Designing a minibinder against a helical face of ribose 5-phosphate isomerase B

The site on this target poses a problem of mixed chemistry. Its helices present hydrophobic side chains and an exposed glycine among lysine, arginine, aspartate and glutamate. A binder has to cover the nonpolar surface while leaving nearby polar groups with a partner or access to water. The target is ribose 5-phosphate isomerase B from unclassified Elusimicrobiota, possibly a single domain of it, and the binder is a helical protein of 88 residues.

Target sequence: MNIAFGCDHAGYKLRDGIINFVESLGHRVIDYGTHSAASCDYTEIAGAVSGAVSSGEVQRGILMCGTGIGMSIAANKFRGVRAAVCWNREVAKLCAEHNNANILCLSARFSKPEDIQDMIEAWIKTPFSPEARHRQRVEKIGKLEEKMCKGRK

Starting binder: GYERSEAELFRLILKAARLYDPDDDDFEWLMAFYLRSLGASRENAKRFARLFRRMLKAAGGERDKERAVAVIARLVREDLERQARRRQ

Predicted structure:
Amino acid sequence: MNIAFGCDHAGYKLRDGIINFVESLGHRVIDYGTHSAASCDYTEIAGAVSGAVSSGEVQRGILMCGTGIGMSIAANKFRGVRAAVCWNREVAKLCAEHNNANILCLSARFSKPEDIQDMIEAWIKTPFSPEARHRQRVEKIGKLEEKMCKGRK
Amino acid sequence: GYERSEAELFRLILKAARLYDPDDDDFEWLMAFYLRSLGASRENAKRFARLFRRMLKAAGGERDKERAVAVIARLVREDLERQARRRQ
Repeated sequence: MNIAFGCDHAGYKLRDGIINFVESLGHRVIDYGTHSAASCDYTEIAGAVSGAVSSGEVQRGILMCGTGIGMSIAANKFRGVRAAVCWNREVAKLCAEHNNANILCLSARFSKPEDIQDMIEAWIKTPFSPEARHRQRVEKIGKLEEKMCKGRK
Repeated sequence: GYERSEAELFRLILKAARLYDPDDDDFEWLMAFYLRSLGASRENAKRFARLFRRMLKAAGGERDKERAVAVIARLVREDLERQARRRQ
């Protein structure tokens, strides 16, 4: 599948390794930067990746900043985006299986190096659960989002 | 899946050698992460990163650096081939 990637300066040194790894799993990466170690505004990069996921231009995204939290907050402002901050393989597996997360948010500062690849692999390879309770809750999140959009008209 | 030639590994490892500074405390960690992203096993990625750091610190210039990169590219390629044989 096509996977969008973006990071701020905190993730810059990890960028190429993440891209290489995702490609080794058989996926194409669309890289939104950053392309330098210089301090940058994560909201623009989160917007580009999340916009691509929201529009269906790509199926999924990976976002990295110092904690991953700012990326997640910004990403979740976009229609149809379900961004999850993950800190180990188990959480990454569960966010895919239970929440159908379409954007994985990672911490450059607080992730163990060995866990970054494990999280990406688990999130990519774990299918969304067929169980009704998980599917219904994701549908309710979508309906909640829809209500907020209608309320603003 | 996807498998990289030794020439491609050389190019990618040379890129990493220009990105990471062997004098920085995070070099071995970042390089091991990078080599693992190319398919090296967890243990060998750490071992190759330590060796690479020593070789880069001892390098007298670009030619020595490129020779160090070639050594690491070969080691990674051999590790990939060993892993592929185990899966058969």

All structures and binding effects here are computed, not measured, and may be mistaken. Each trial mutates the parent sequence, meaning the best design so far, and is compared with it.

Trial 1 is Arg42His. In the binder's third helix, Arg42 lies against target Glu114 and forms a salt bridge with Asp118. Predicted affinity is essentially unchanged, and the parent sequence stays. Histidine only grazes Glu114 and loses the bridge, while binder Arg36 now leans on Glu114. That second arginine, already paired with Asp118, may cover for the loss.

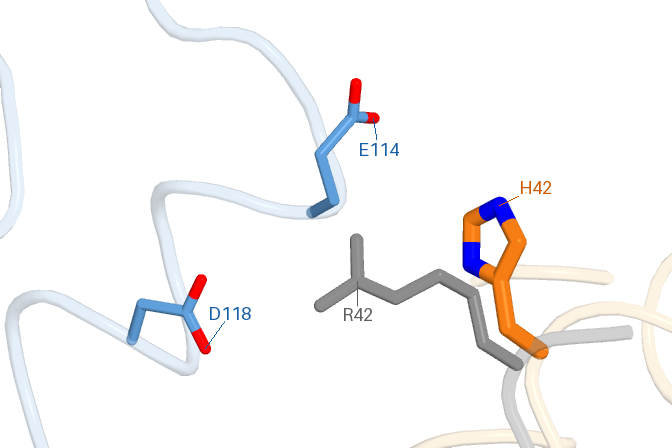
Arg42His beside target Glu114 and Asp118, with the old side chain in gray, the new one in orange and target residues in blue. Throughout, dashed lines are the polar contacts of just the one model drawn; the text counts only contacts that most of the models share.

Trial 2, Leu30Val, shortens a residue in the binder's second helix that rests on target Lys13 and Leu14. The mutation is predicted to be harmless but brings no gain, so it is not kept. Valine reaches Lys13 but not Leu14. Binder Asp26 settles against Lys13, and Phe33 stops packing against target Gln117. A smaller hydrophobic side chain seems adequate, perhaps because binder Trp29 and Phe33 still cover Leu14.

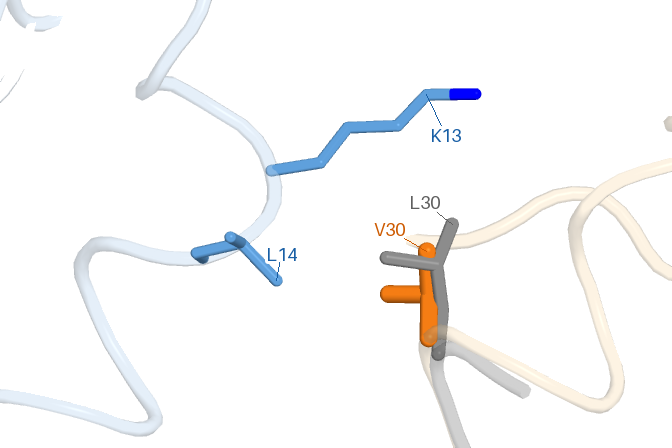
Leu30Val with target Lys13 and Leu14.

Trial 3 combines Leu19Asp and Tyr34Trp. Leu19, in the binder's first helix, contacts target Tyr12, and Tyr34, in the second, lies against target Asp16. Predicted affinity falls sharply, and both mutations are dropped. The binder can no longer be placed reliably on the target. A carboxylate is a poor substitute for leucine against an aromatic ring, and tryptophan may crowd the target helix, but the two effects cannot be separated.

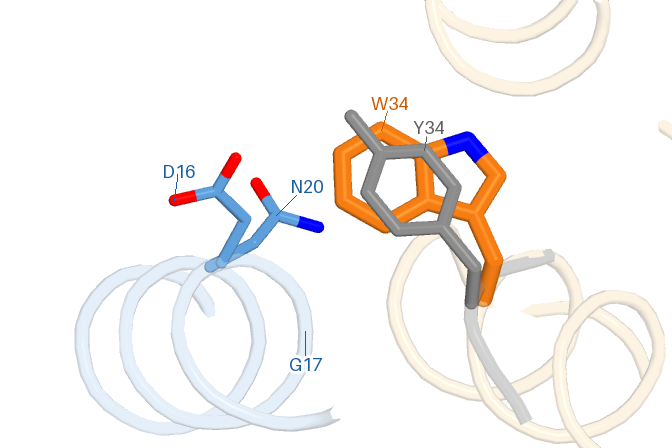
Tyr34Trp with target Asp16, Gly17 and Asn20.

Trial 4 is Tyr20Trp, in the loop after the binder's first helix. The tyrosine lies along target Lys13 and hydrogen bonds to its backbone. The substitution is predicted to weaken binding greatly and is discarded. Tryptophan still touches Lys13, and binder Tyr34 gains contact with target Gly17, but the hydrogen bond is gone. Aromatic bulk alone appears insufficient, since an indole cannot readily put a donor where the tyrosine hydroxyl sits.

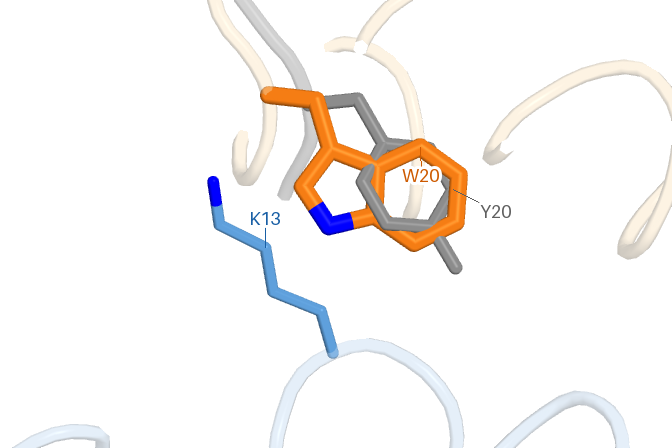
Tyr20Trp with target Lys13.

Trial 5, Lys15Tyr, replaces a lysine in the binder's first helix that forms a salt bridge with target Asp16. Predicted affinity is lower, so the lysine stays. Tyrosine both touches Asp16 and hydrogen bonds to it, yet this neutral pairing apparently fails to repay the lost attraction between opposite charges.

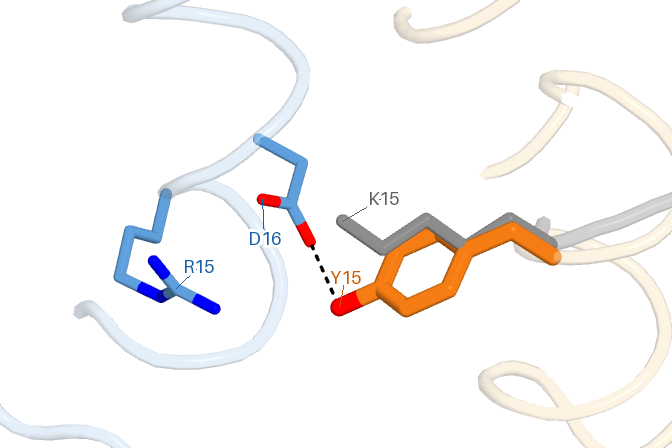
Lys15Tyr with target Arg15 and Asp16.

Trial 6 pairs Phe33His with Ser37Gly, both in the binder's second helix. Phe33 nestles among target Leu14, Gly17, Ile18, Pro113, Ile116 and Gln117, with a backbone hydrogen bond to Gln117. Ser37 sits against target Gly17 and Phe21. The pair leaves predicted affinity about level and is not adopted.

Histidine gives up Ile18 and Pro113 but adds hydrogen bonds to the Leu14 backbone and to Gln117, while glycine makes a backbone-to-backbone hydrogen bond with Phe21. Binder Tyr2 also meets target Glu23, and Arg42 bonds to the Glu114 backbone. New polar contacts may offset the lost packing, though neither mutation is tested alone.

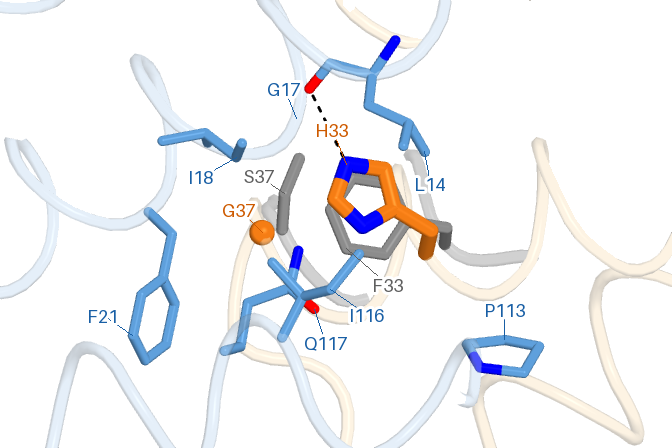
Phe33His and Ser37Gly among target Leu14, Gly17, Ile18, Phe21, Pro113, Ile116 and Gln117.

Trial 7 is Asp24Tyr, at a binder loop position that only brushes target Lys13. The variant is inferior by the score and is set aside. Tyrosine finds no lasting contact with the target, although binder Tyr34 gains a hydrogen bond to target Asn20. The contacts explain little here. Aspartate may help through longer-range attraction to Lys13, or by shaping the loop.

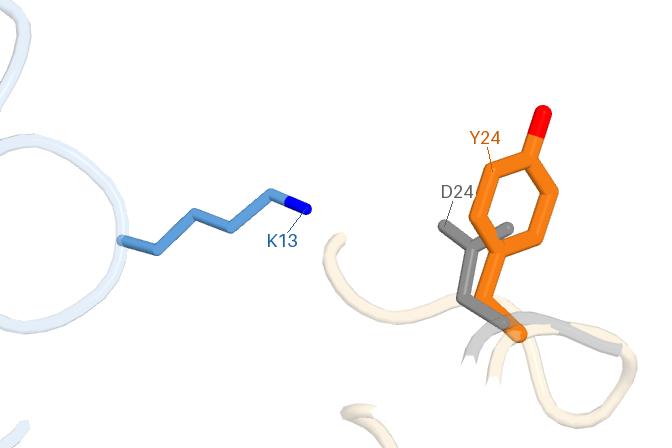
Asp24Tyr near target Lys13.

Trial 8, Arg36Ala, trims a well-connected residue in the binder's second helix. Arg36 hydrogen bonds to the target's Glu114 backbone, lies against and bonds to Gln117, and forms a salt bridge with Asp118. Predicted affinity hardly moves, and the parent sequence is retained. Alanine makes only glancing contact with Gln117. Binder Phe33 also loses its backbone bond to Gln117, and Ser37 leaves target Phe21. The arginine's contacts may be worth little once the cost of immobilizing and dehydrating it is paid, especially with binder Arg42 serving the same acidic patch.

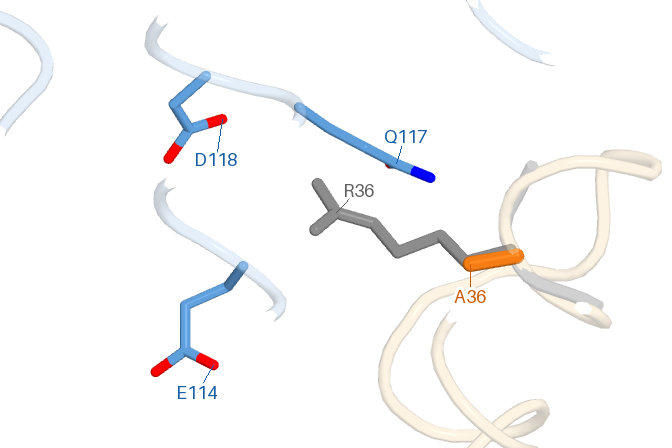
Arg36Ala with target Glu114, Gln117 and Asp118.

Trial 9 is Leu38Lys, toward the end of the binder's second helix, where leucine rests on target Asn20. This is predicted to be very harmful and is rejected. No dependable bound arrangement emerges. The modest contact with Asn20 hardly accounts for so large an effect, so the leucine may also support the binder's own helix packing, where a charge would be costly.

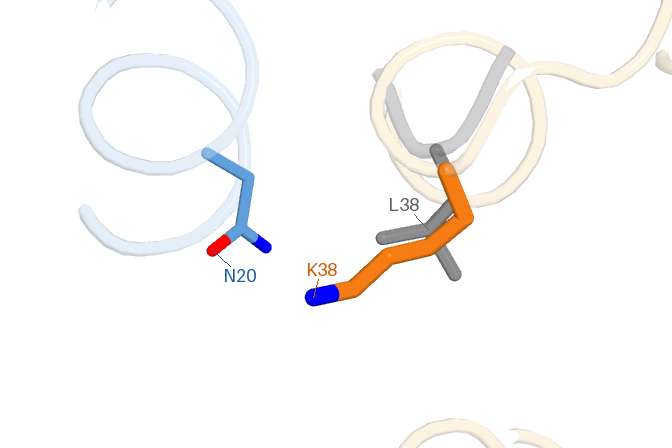
Leu38Lys with target Asn20.

Trial 10 makes Tyr20Gln and Arg42His together. Binder Tyr20 holds target Lys13 through packing and a bond to its backbone, while binder Arg42 engages target Glu114 and Asp118. Predicted affinity is far lower, and the pair is abandoned. The position of the binder on the target becomes uncertain. Because Arg42His alone is neutral, Tyr20Gln is the likelier cause. Glutamine can donate a hydrogen bond but lacks the reach and rigid ring of tyrosine.

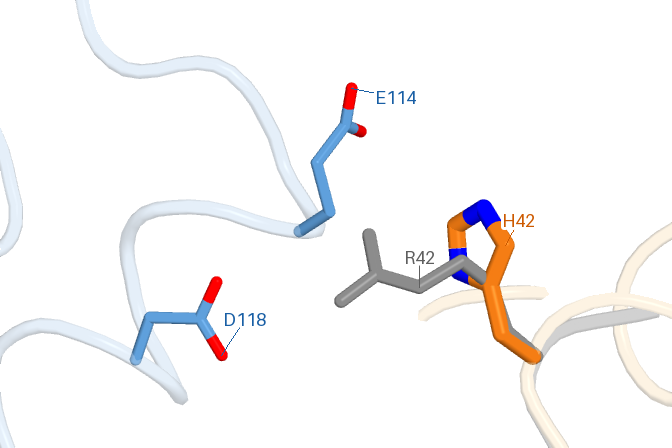
Arg42His, one of the two mutations, with target Glu114 and Asp118.

Trial 11 combines Arg36Ser and Val69Ala. Binder Arg36 contacts target Glu114, Gln117 and Asp118, whereas Val69, in the binder's fourth helix, has no persistent target contact. Together they are predicted to strengthen binding, and the variant becomes the parent sequence.

Ser36 keeps a hydrogen bond to Gln117, and Ala69 stays clear of the target. Elsewhere, binder Arg4 forms a salt bridge with target Glu23, binder Ser37 bonds to the Gly17 backbone, and binder Arg42 bonds to the Glu114 backbone. Serine may offer a compact polar contact that alanine cannot, while leaving the acidic patch to Arg42. Val69Ala could instead act through the fold, so the credit belongs to the pair.

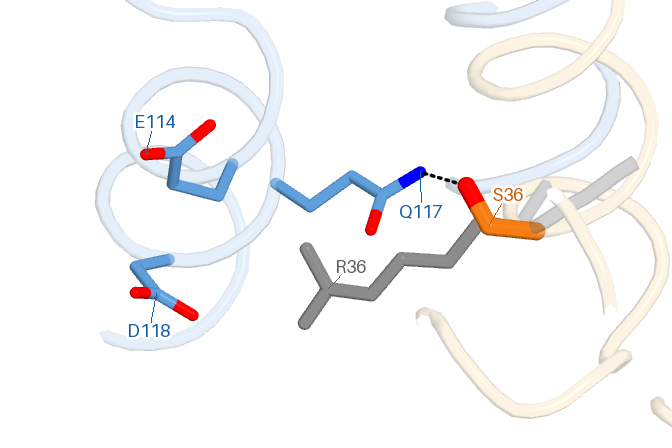
Arg36Ser with target Glu114, Gln117 and Asp118.

Trial 12 applies Tyr20Lys to the new parent sequence, replacing the binder ring that lies along target Lys13 and bonds to its backbone. Predicted affinity falls steeply, and tyrosine is retained. The lysine scarcely reaches Lys13, where it would meet a like charge. Binder Lys15 also loses its bridge to target Asp16, and Leu19 leaves target Tyr12, suggesting that the tyrosine positions this whole stretch of the binder.

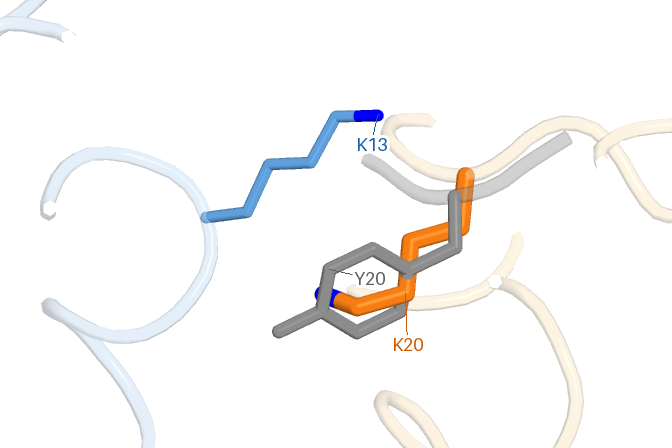
Tyr20Lys with target Lys13.

Trial 13 revisits Tyr20Trp, now alongside Ser36 and Ala69. Binder Tyr20 still has its packing and hydrogen bond with target Lys13. The variant is far inferior by the score and is not kept. Tryptophan again touches Lys13 without the hydrogen bond. Binder Asp24 gains a salt bridge to Lys13, but Leu19 loses target Tyr12, and Arg4 loses both its bridge to target Glu23 and a bond to the Asn20 backbone. The similar result in two backgrounds points to a need for tyrosine's particular geometry.

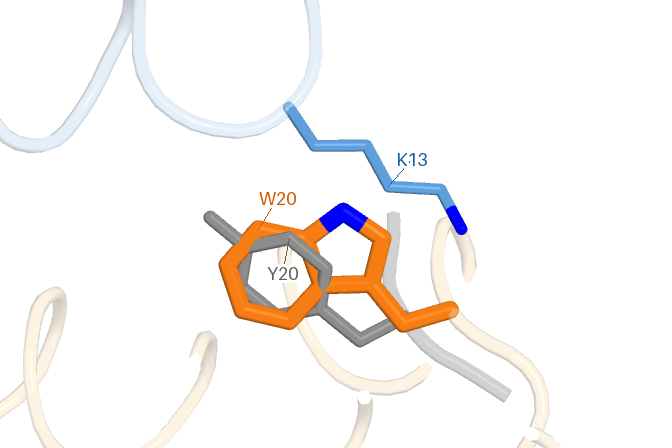
Tyr20Trp in the Ser36 and Ala69 background, with target Lys13.

Trial 14 is Ala7Glu, at a position in the binder's first helix with no regular target contact. Predicted affinity is much the same, so the mutation is not carried forward. Glutamate also stays off the target, while binder Tyr2 picks up contact with target Ser24. The added charge probably faces solvent.

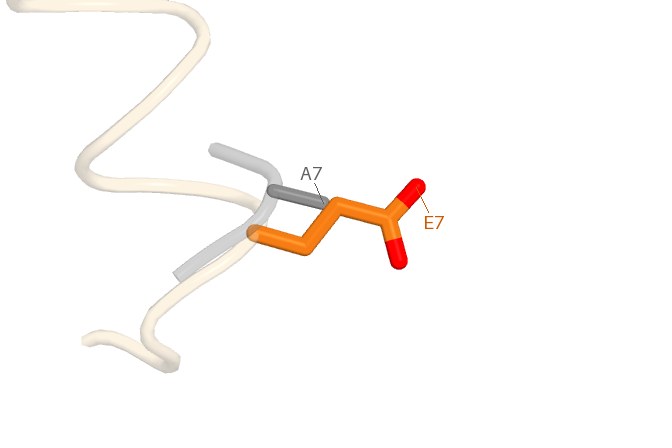
Ala7Glu, with no target residue near enough to draw.

Trial 15, Leu51Glu, changes a residue in the binder's third helix that makes no sustained contact with the target. Predicted affinity rises, and Glu51 joins the parent sequence. The glutamate does not engage the target either, and the only new contact is a hydrogen bond from binder Arg42 to target Gln117. The cause is unclear, though glutamate might steady this arginine- and lysine-rich helix or shift it a little.

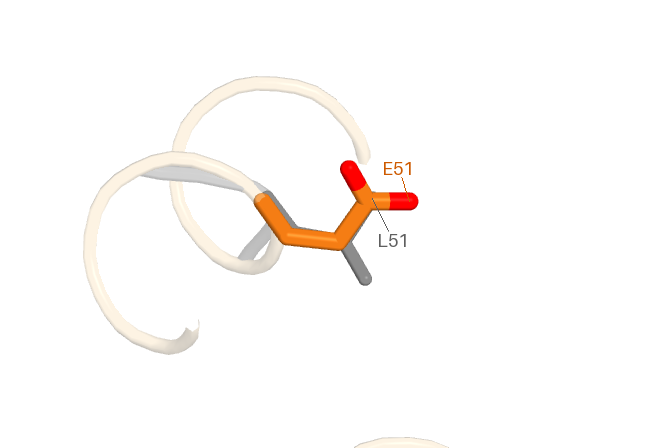
Leu51Glu, with no target residue near enough to draw.

Trial 16 is Tyr34Asn. In the current parent sequence, binder Tyr34 lies against target Asp16 and hydrogen bonds to Asn20. The mutation is predicted to be helpful and is carried forward. Asparagine only skims target Asp16, Gly17 and Asn20, so no new interaction explains the gain. A smaller polar residue may relieve crowding or leave Asp16 better hydrated.

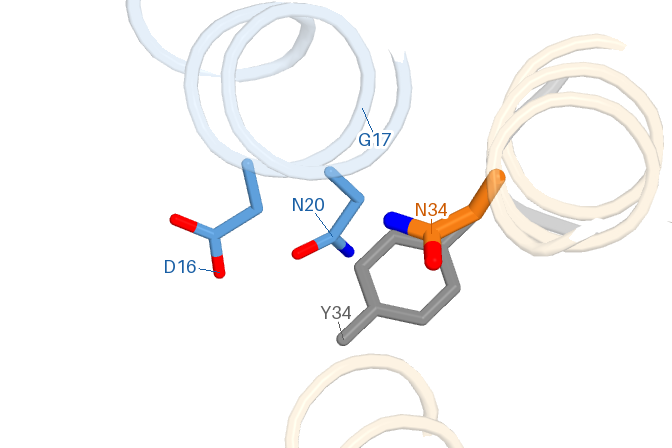
Tyr34Asn with target Asp16, Gly17 and Asn20.

Trial 17, Gly1Ser, alters the binder's N-terminal residue, which has no stable contact with the target. Predicted affinity shows no real change, and glycine stays. Serine likewise remains unengaged, as might be expected at a loose chain end.

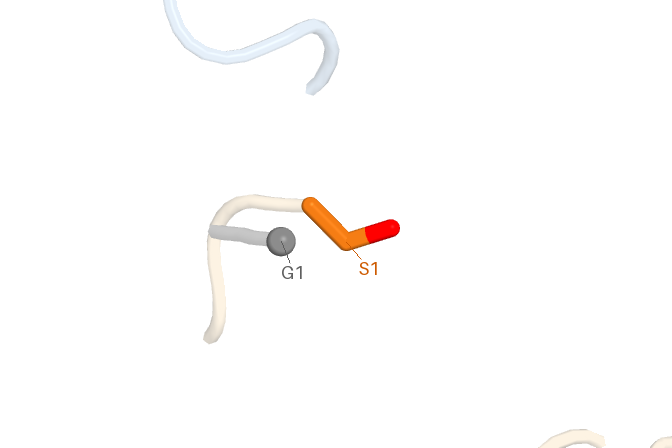
Gly1Ser, with no target residue near enough to draw.

The best design overall is the one from trial 16, carrying Tyr34Asn, Arg36Ser, Leu51Glu and Val69Ala. Its predicted affinity is far higher than that of the starting binder, and its interface is modelled with confidence.

Final binder: GYERSEAELFRLILKAARLYDPDDDDFEWLMAFNLSSLGASRENAKRFAREFRRMLKAAGGERDKERAAAVIARLVREDLERQARRRQ

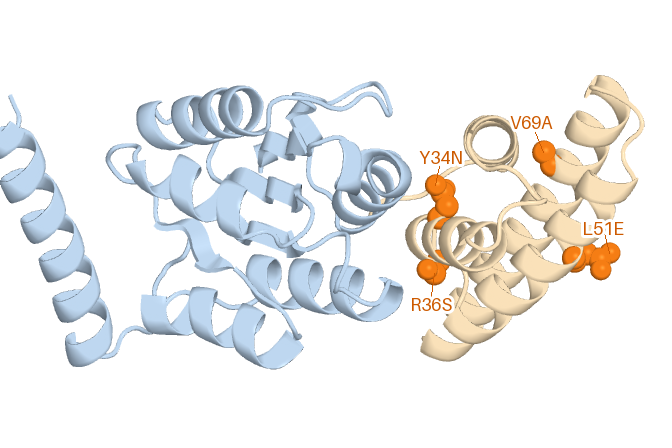
The final complex, with the target in pale blue, the binder in pale orange and side chains that differ from the start as orange spheres.

The predictions favor a binder that lays a helix across the target's nonpolar patch. Binder Trp29, Leu30 and Phe33 cover target Leu14, with Phe33 also reaching Gly17, Ile18, Pro113 and Ile116. This region has some latitude, accepting valine at 30, or histidine at 33 together with glycine at 37. The clearest preferences lie beside it: tyrosine at binder position 20 to hold target Lys13 and its backbone, leucine over lysine at 38, and a positive charge at 15 facing target Asp16. Aspartate is preferred to tyrosine at 24, and Leu19 against target Tyr12 is prudent to keep, although it is never changed alone.

Small polar residues appear to suit binder positions 34 and 36, with serine at 36 supported only in combination with Ala69. Binder Ser36, Ser37 and Arg42 bond to target Gln117, while Arg42 and Arg4 pair with target Asp118 and Glu23. Away from the interface, glutamate is favored over leucine at 51. The changes to avoid, by these predictions, are replacing Tyr20, putting lysine at 38, combining Asp19 with Trp34, and trading the charged residues at 15 or 24 for tyrosine.